# A minibinder against phosphoribosylpyrophosphate synthetase

The target is a protein from the Bacteroidota/Chlorobiota group listed as phosphoribosylpyrophosphate synthetase, possibly one domain of it. Its site spans several strands, a helix and the neighbouring loops. All structures and binding outcomes here are computed predictions, and none has been measured experimentally.

Target sequence: MYTDLAEAVEELKMKGYNNLFEPDDDAFYCSKLDLREEVPNMKIVETWQFDQGTDPGDESTIYALETKDGVKGYIIISFGTHIDPRKASLIDRLLSRQQ

Starting binder, 94 residues: SRRMTAEEIAERFAEELEKGSVDMEIELPSGERITISMSPGLEELDDEARRALMIFLIRHEQHMFLHKAERNPEDSEFLREIIEKLREEIEELQ

Backbone model:
């Protein structure tokens, strides 16, 4: 069980999932690789959850993912602040394909 | 203490989410406890945006439960029941 985001990310990177993807318009963008991936090309392979423990509503989730081209990365979702509805919609499209 | 049913869990999650924050602890058949804690800021959104965000948050939890069900055979049936009841909650929002 992880007690903070930095620890969880470090372990994920040790497993080879070291490319951070962020929502960018209608796709996910990894600035490290200058790579734009569309939702159909991505698969969630593992989910990592941690609780900050001290503040209600500070839950964060990390989705480990792989692209069709074999790129390993992750997406971070934090619930301690307002979520941009357009960003949430993009992540929702990713999640709905995994069910 | 008695464990909540899948229907009770899904209904409470949706009710707390509609009020603007969720703070729940769920006991699984194995005895493992799951905590759900979120404060997404729904109260500042118009009705359409609020509904869309609620659907996303419910789907997010379904994914978390599915991931755990795939790794925990003892809890899998119960977790999948929760996922199904959460699907019903999404339908009520649409």
């Amino acid at each position: 069980m992880y007690t903070d985001l930095a620890e969880a990310v470090e372990e994920l990177k040790m497993k080879g999932y070291n490319n951070l993807f962020e929502p960018d318009d209608d796709a996910f963008y990894c600035s490290k690789l200058d790579l734009r991936e569309e939702v159909p090309n991505m698969k969630i392979v593992e989910t990592w959850q941690f609780d900050q423990g001290t503040d209600p509503g500070d839950e964060s989730t990390i989705y480990a993912l792989e692209t069709k081209d074999g790129v390993k990365g992750y997406i971070i979702i934090s619930f301690g602040t307002h979520i941009d509805p357009r960003k949430a919609s993009l992540i929702d499209r990713l999640l709905s394909r995994q069910q | 203490s008695r464990r909540m049913t899948a229907e009770e869990i899904a209904e409470r999650f949706a009710e707390e989410l509609e009020k603007g924050s969720v703070d729940m602890e769920i006991e699984l058949p194995s005895g493992e406890r799951i905590t759900i804690s979120m404060s997404p800021g729904l109260e500042e959104l118009d009705d359409e945006a609020r509904r869309a965000l609620m659907i996303f948050l419910i789907r997010h939890e379904q994914h978390m439960f599915l991931h755990k069900a795939e790794r925990n055979p003892e809890d899998s049936e119960f977790l999948r029941e929760i996922i199904e009841k959460l699907r019903e909650e999404i339908e009520e929002l649409q």

The binder meets the site with its second helix and a loop that precedes it. Each variant makes one or more swaps in the incumbent, the best binder so far, and is compared with it.

## The loop and the second helix

S39L/R59K is predicted to be harmful. In the incumbent, S39 makes a backbone hydrogen bond with target F79, while R59 forms a salt bridge with target D92 and rests against S96. The variant cannot be placed reliably. Lysine keeps the charge but lacks arginine's broad hydrogen-bonding group, which may matter, though either swap could be responsible.

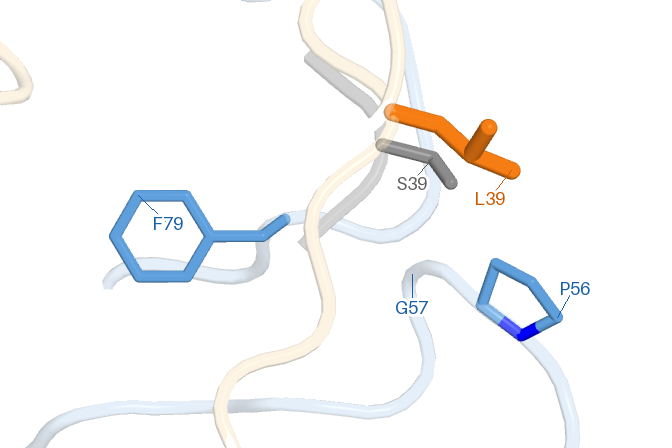
S39L near target P56, G57 and F79, with the old side chain gray, the new one orange and target residues blue. These views use one predicted model apiece and draw its polar contacts as dashes; some don't hold up in repeat predictions, and the text doesn't count them.

L53D/Q62K also comes out as harmful in the prediction. Binder L53 lies against target I83, whereas Q62 only grazes target Q99. No dependable binding mode emerges. A carboxylate is a poor partner for isoleucine, so L53D is the likelier cause.

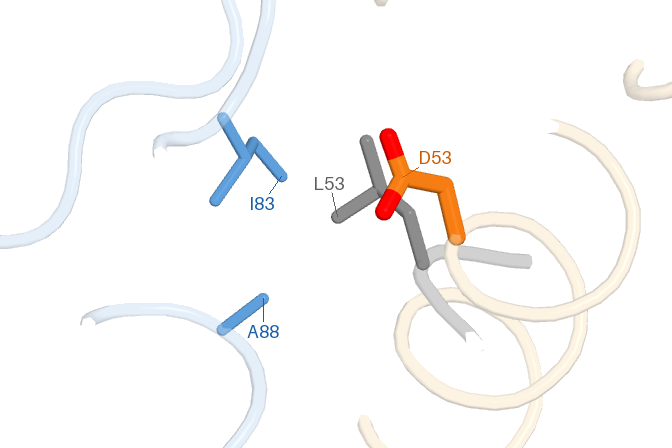
L53D beside target I83 and A88.

For F56Y/R59E, the predicted effect is harmful. Binder F56 sits among target A88, I91, D92 and L95, where tyrosine would bring a hydroxyl into largely nonpolar surroundings. Glutamate at 59 replaces attraction to target D92 with like charge. Either could explain why the complex becomes uncertain.

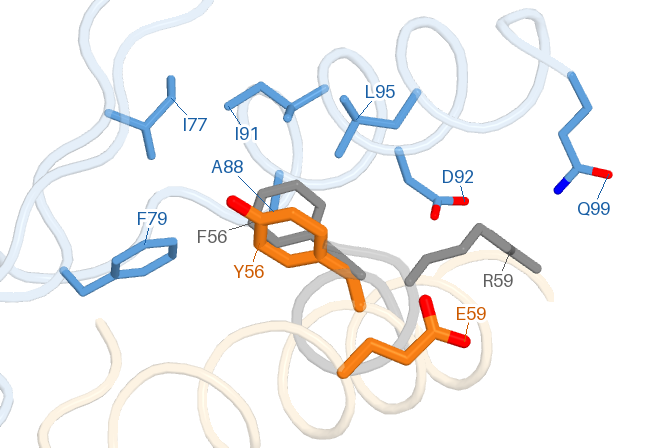
F56Y/R59E with target I77, F79, A88, I91, D92, L95 and Q99.

S37V/L53S is expected to be harmful. Binder S37 hydrogen-bonds to the backbone of target G57 and, through its own backbone, to target E59. Valine has no hydroxyl, and serine at 53 offers target I83 little nonpolar surface. The variant has no trustworthy placement, and the two effects cannot be separated.

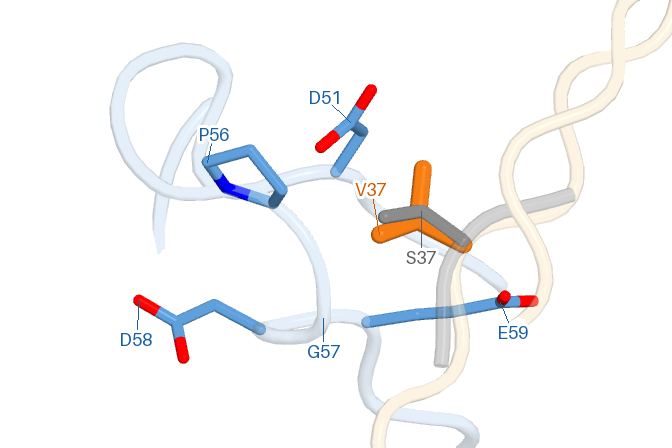
S37V laid onto the earlier design's pose, near target P56, G57 and E59.

## Around target E59 and F79

T35K/M38K is predicted to be helpful, and it becomes the incumbent. Position 38 trades methionine's packing against target F79 for a salt bridge with target E59. Position 35 only brushes target D51, before and after. The new charge pair is a plausible source of the gain, although both lysines add positive charge near an acidic surface.

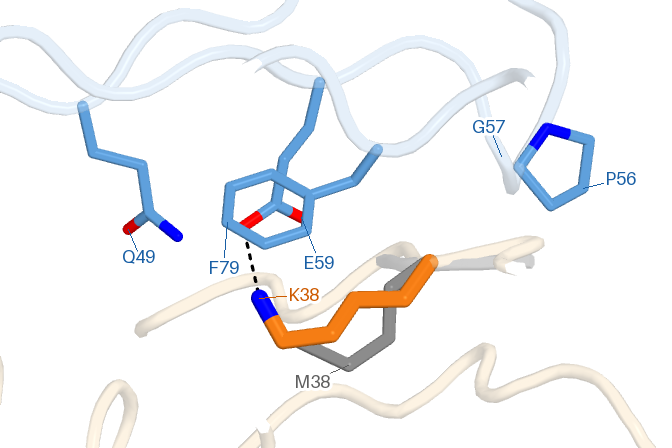
M38K among target Q49, E59 and F79.

S39W, too, is modelled as helpful and is carried forward. Serine's backbone bond with target F79 gives way to an indole ring lying against target P56 and T81, and binder H60 gains packing with target T61. Binder S37 loses its contacts with target P56 and G57, and binder P40 its backbone bond with target I83. The ring's broad surface apparently outweighs these losses.

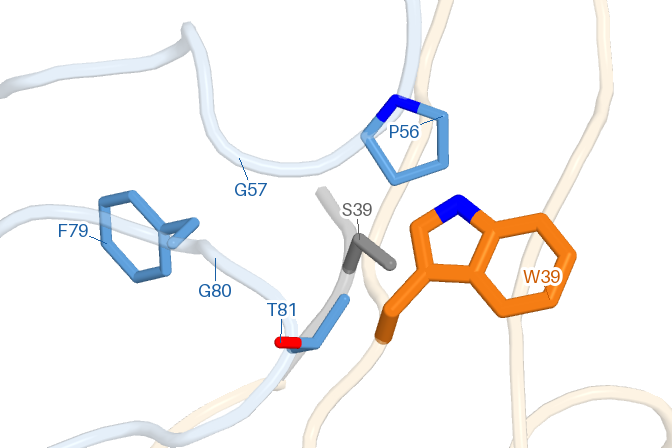
S39W with target P56, F79 and T81.

## The helix face and the adjoining loop

F56K/R59N is predicted to be very harmful. By now binder F56 touches target I77 and F79 as well as its earlier partners, and R59 still pairs with target D92. The swaps put a charge into a hydrophobic pocket and remove the salt bridge beside it. Together they leave no credible complex.

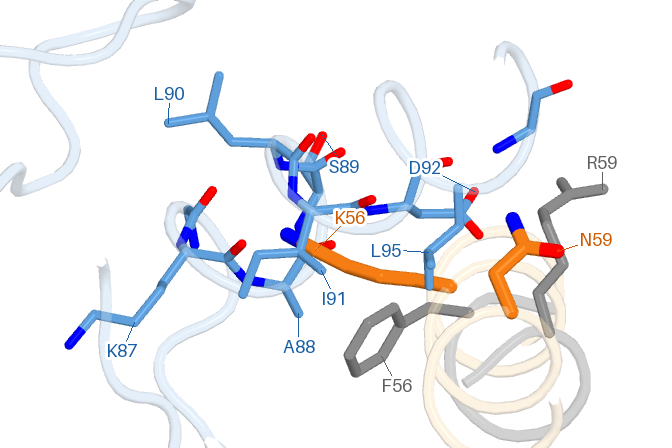
F56K/R59N laid onto the earlier design's pose, near target A88, I91, D92, L95 and S96.

With S37P/A52M, the prediction is strongly helpful, making this the new incumbent. Binder S37 had been only skimming the target, but proline settles against target Q49 and E59. A52 had no consistent partner, whereas methionine reaches P85, A88 and S89 on the target helix. Binder P40 gains packing with target F79, G80 and T81.

The gain survives the loss of binder K38's salt bridge and of the contacts of binder W39 with target P56 and binder H60 with target Y63. Proline may stiffen the loop while methionine fills vacant space, but their shares are unknown.

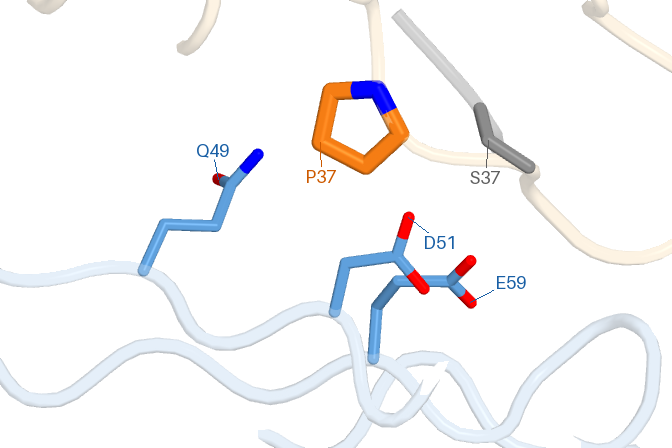
S37P near target Q49, D51 and E59, with the old binder laid onto the new pose.

L57K is computed to be severely harmful. The leucine covers target F79 and I83, while lysine makes only glancing contact with target E59. Binder W39 picks up target I83, and binder P40 loses target T81. This lone swap suggests that the patch needs nonpolar cover, for which a nearby acid offers no compensation.

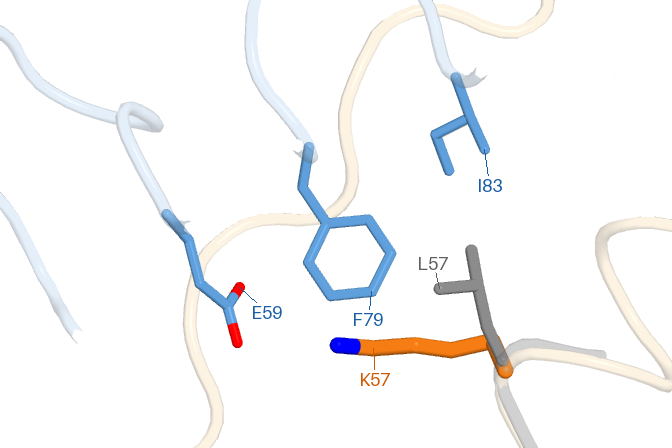
L57K with target E59, F79 and I83.

P37R proves very harmful in the model. Proline's packing against target Q49 and E59 is replaced by a salt bridge with target D51 and a hydrogen bond to the backbone of target G53. Binder K38 gains contact with target F79, and binder L45 and A49 with target P85, but binder P40 leaves target F79, G80 and T81. The loop's fit seems to count for more than exposed polar bonds, which must compete with water.

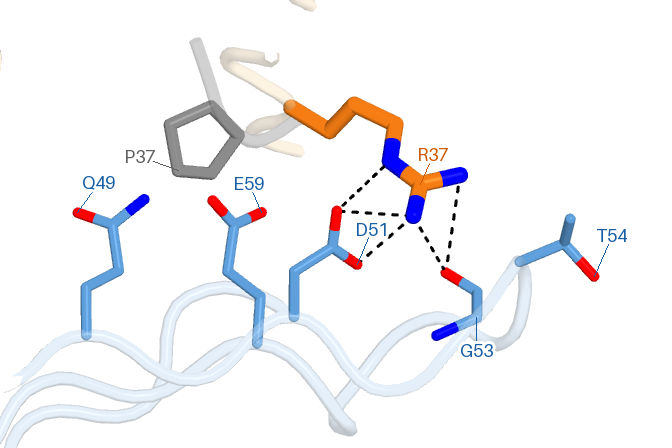
P37R near target Q49, D51, G53 and E59.

P37E/F56N is likewise predicted to be very harmful. Glutamate puts a negative charge where proline met target E59, and asparagine is too small and polar to stand in for phenylalanine in the pocket by target I91 and L95. Both could contribute to the lack of a reliable binding mode.

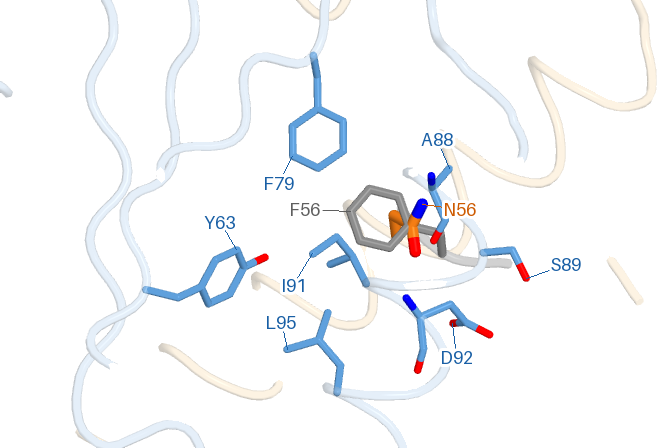
F56N among target F79, A88, I91, D92 and L95.

## The binder's N-terminus

T5S is predicted to be highly harmful. Binder T5 has no stable contact with the target, yet the variant cannot be positioned with confidence. The contacts do not explain this result.

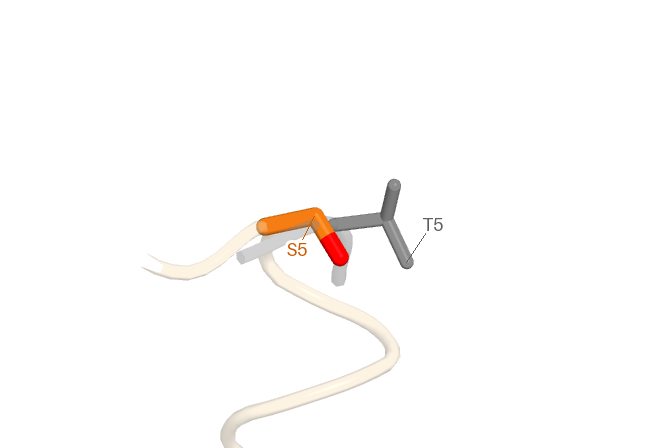
T5S, with no target residue close enough to be drawn.

## The loop and the pocket by target I91

The computed effect of P37L/F56Q is very harmful. The binder shifts on the target: L37 only grazes target G53, Q56 keeps just a faint touch on target I77, and binder P40 again loses target F79, G80 and T81. Leucine lacks proline's backbone constraint and glutamine lacks a flat nonpolar face, so either may unseat the binder.

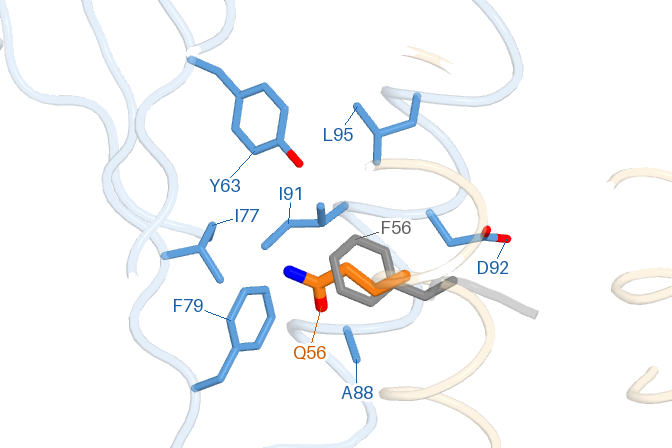
F56Q with target I77, F79, A88, I91 and L95.

K38V/F56W is also expected to be very harmful. Binder K38 now bonds to target E59 through its backbone, and branched valine might disturb that geometry. Tryptophan remains aromatic but may be too bulky for the pocket that holds binder F56. With no dependable complex to inspect, both explanations remain open.

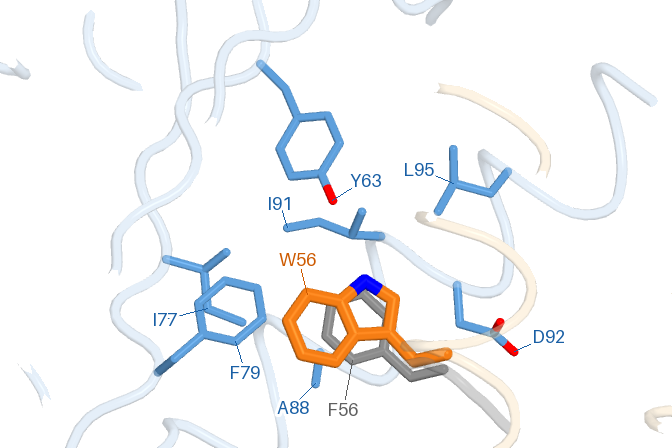
F56W among target Y63, I77, F79, I91 and L95.

## The strand at target T47

H67Q is predicted to be helpful and takes over as the incumbent. The histidine no longer holds its starting contacts with target T47, while glutamine makes a hydrogen bond to that residue's backbone. Binder H63 gains packing with target I44, although binder P37 loses target E59 and binder P40 loses target G80 and T81. The flexible amide probably reaches the strand more easily than the ring does.

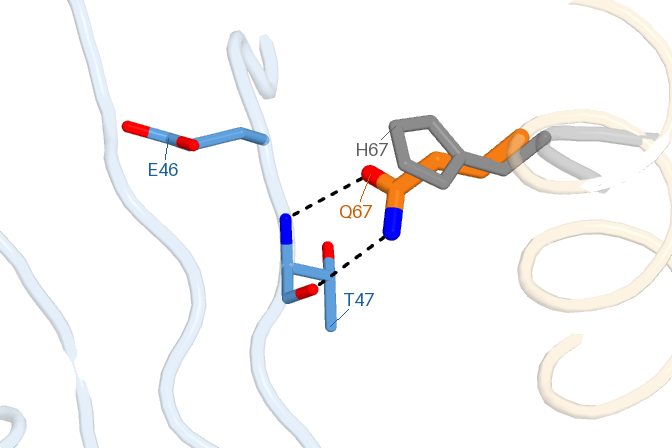
H67Q beside target E46 and T47.

Q67G is modelled as strongly harmful. Glycine gives up the bond to target T47. Binder P37 and P40 recover some packing, and binder H60 switches a hydrogen bond from target Q49 to T61, but binder F56 loses target I77 and binder R59 loses target Q99. Glycine also favors helices poorly, so it may loosen the whole binding face.

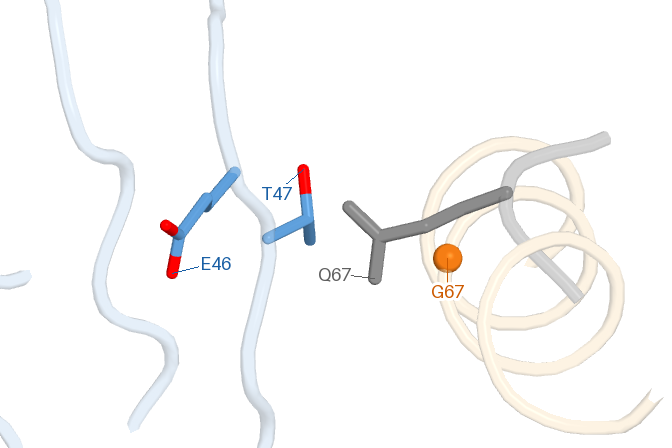
Q67G beside target E46 and T47.

## The interface as a whole

The best design overall carries T35K/S37P/M38K/S39W/A52M/H67Q. It is predicted to be far better than the starting binder, and its interface is modelled with confidence.

Final binder: SRRMTAEEIAERFAEELEKGSVDMEIELPSGERIKIPKWPGLEELDDEARRMLMIFLIRHEQHMFLQKAERNPEDSEFLREIIEKLREEIEELQ

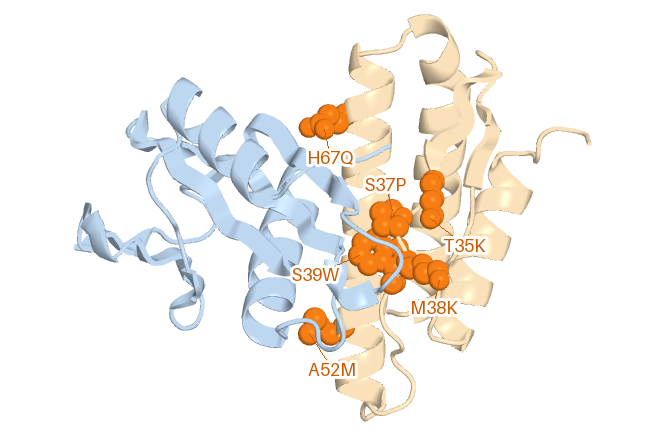
The final complex, with the target pale blue, the binder pale orange and side chains that differ from the start as orange spheres.

The predictions favor a hydrophobic centre supplied by the binder's second helix. Phenylalanine at 56 fills the pocket lined by target I77, F79, A88, I91 and L95. Leucine at 57 covers target F79 and I83, leucine at 53 adds to I83, and methionine at 52 extends onto the target helix. In the binder's loop, proline at 37 meets target Q49, while W39 and P40 gather around target F79.

Around that centre, the favored design has well-placed polar groups: arginine at 59 for target D92 and glutamine at 67 for the backbone of target T47. Binder H60 bonds to target Q49 and Y63, and binder H63 and M64 meet target T47, though these three positions are never varied. The lysines at 35 and 38 arrive with a gain but hold no steady final contact.

The clearest swaps to avoid, each predicted to be harmful alone, are lysine at 57, arginine at 37, glycine at 67 and, for unexplained reasons, serine at 5. Every variant that replaces L53, F56 or R59 also fares worse, always with a second swap present, so the case for keeping each is suggestive rather than conclusive.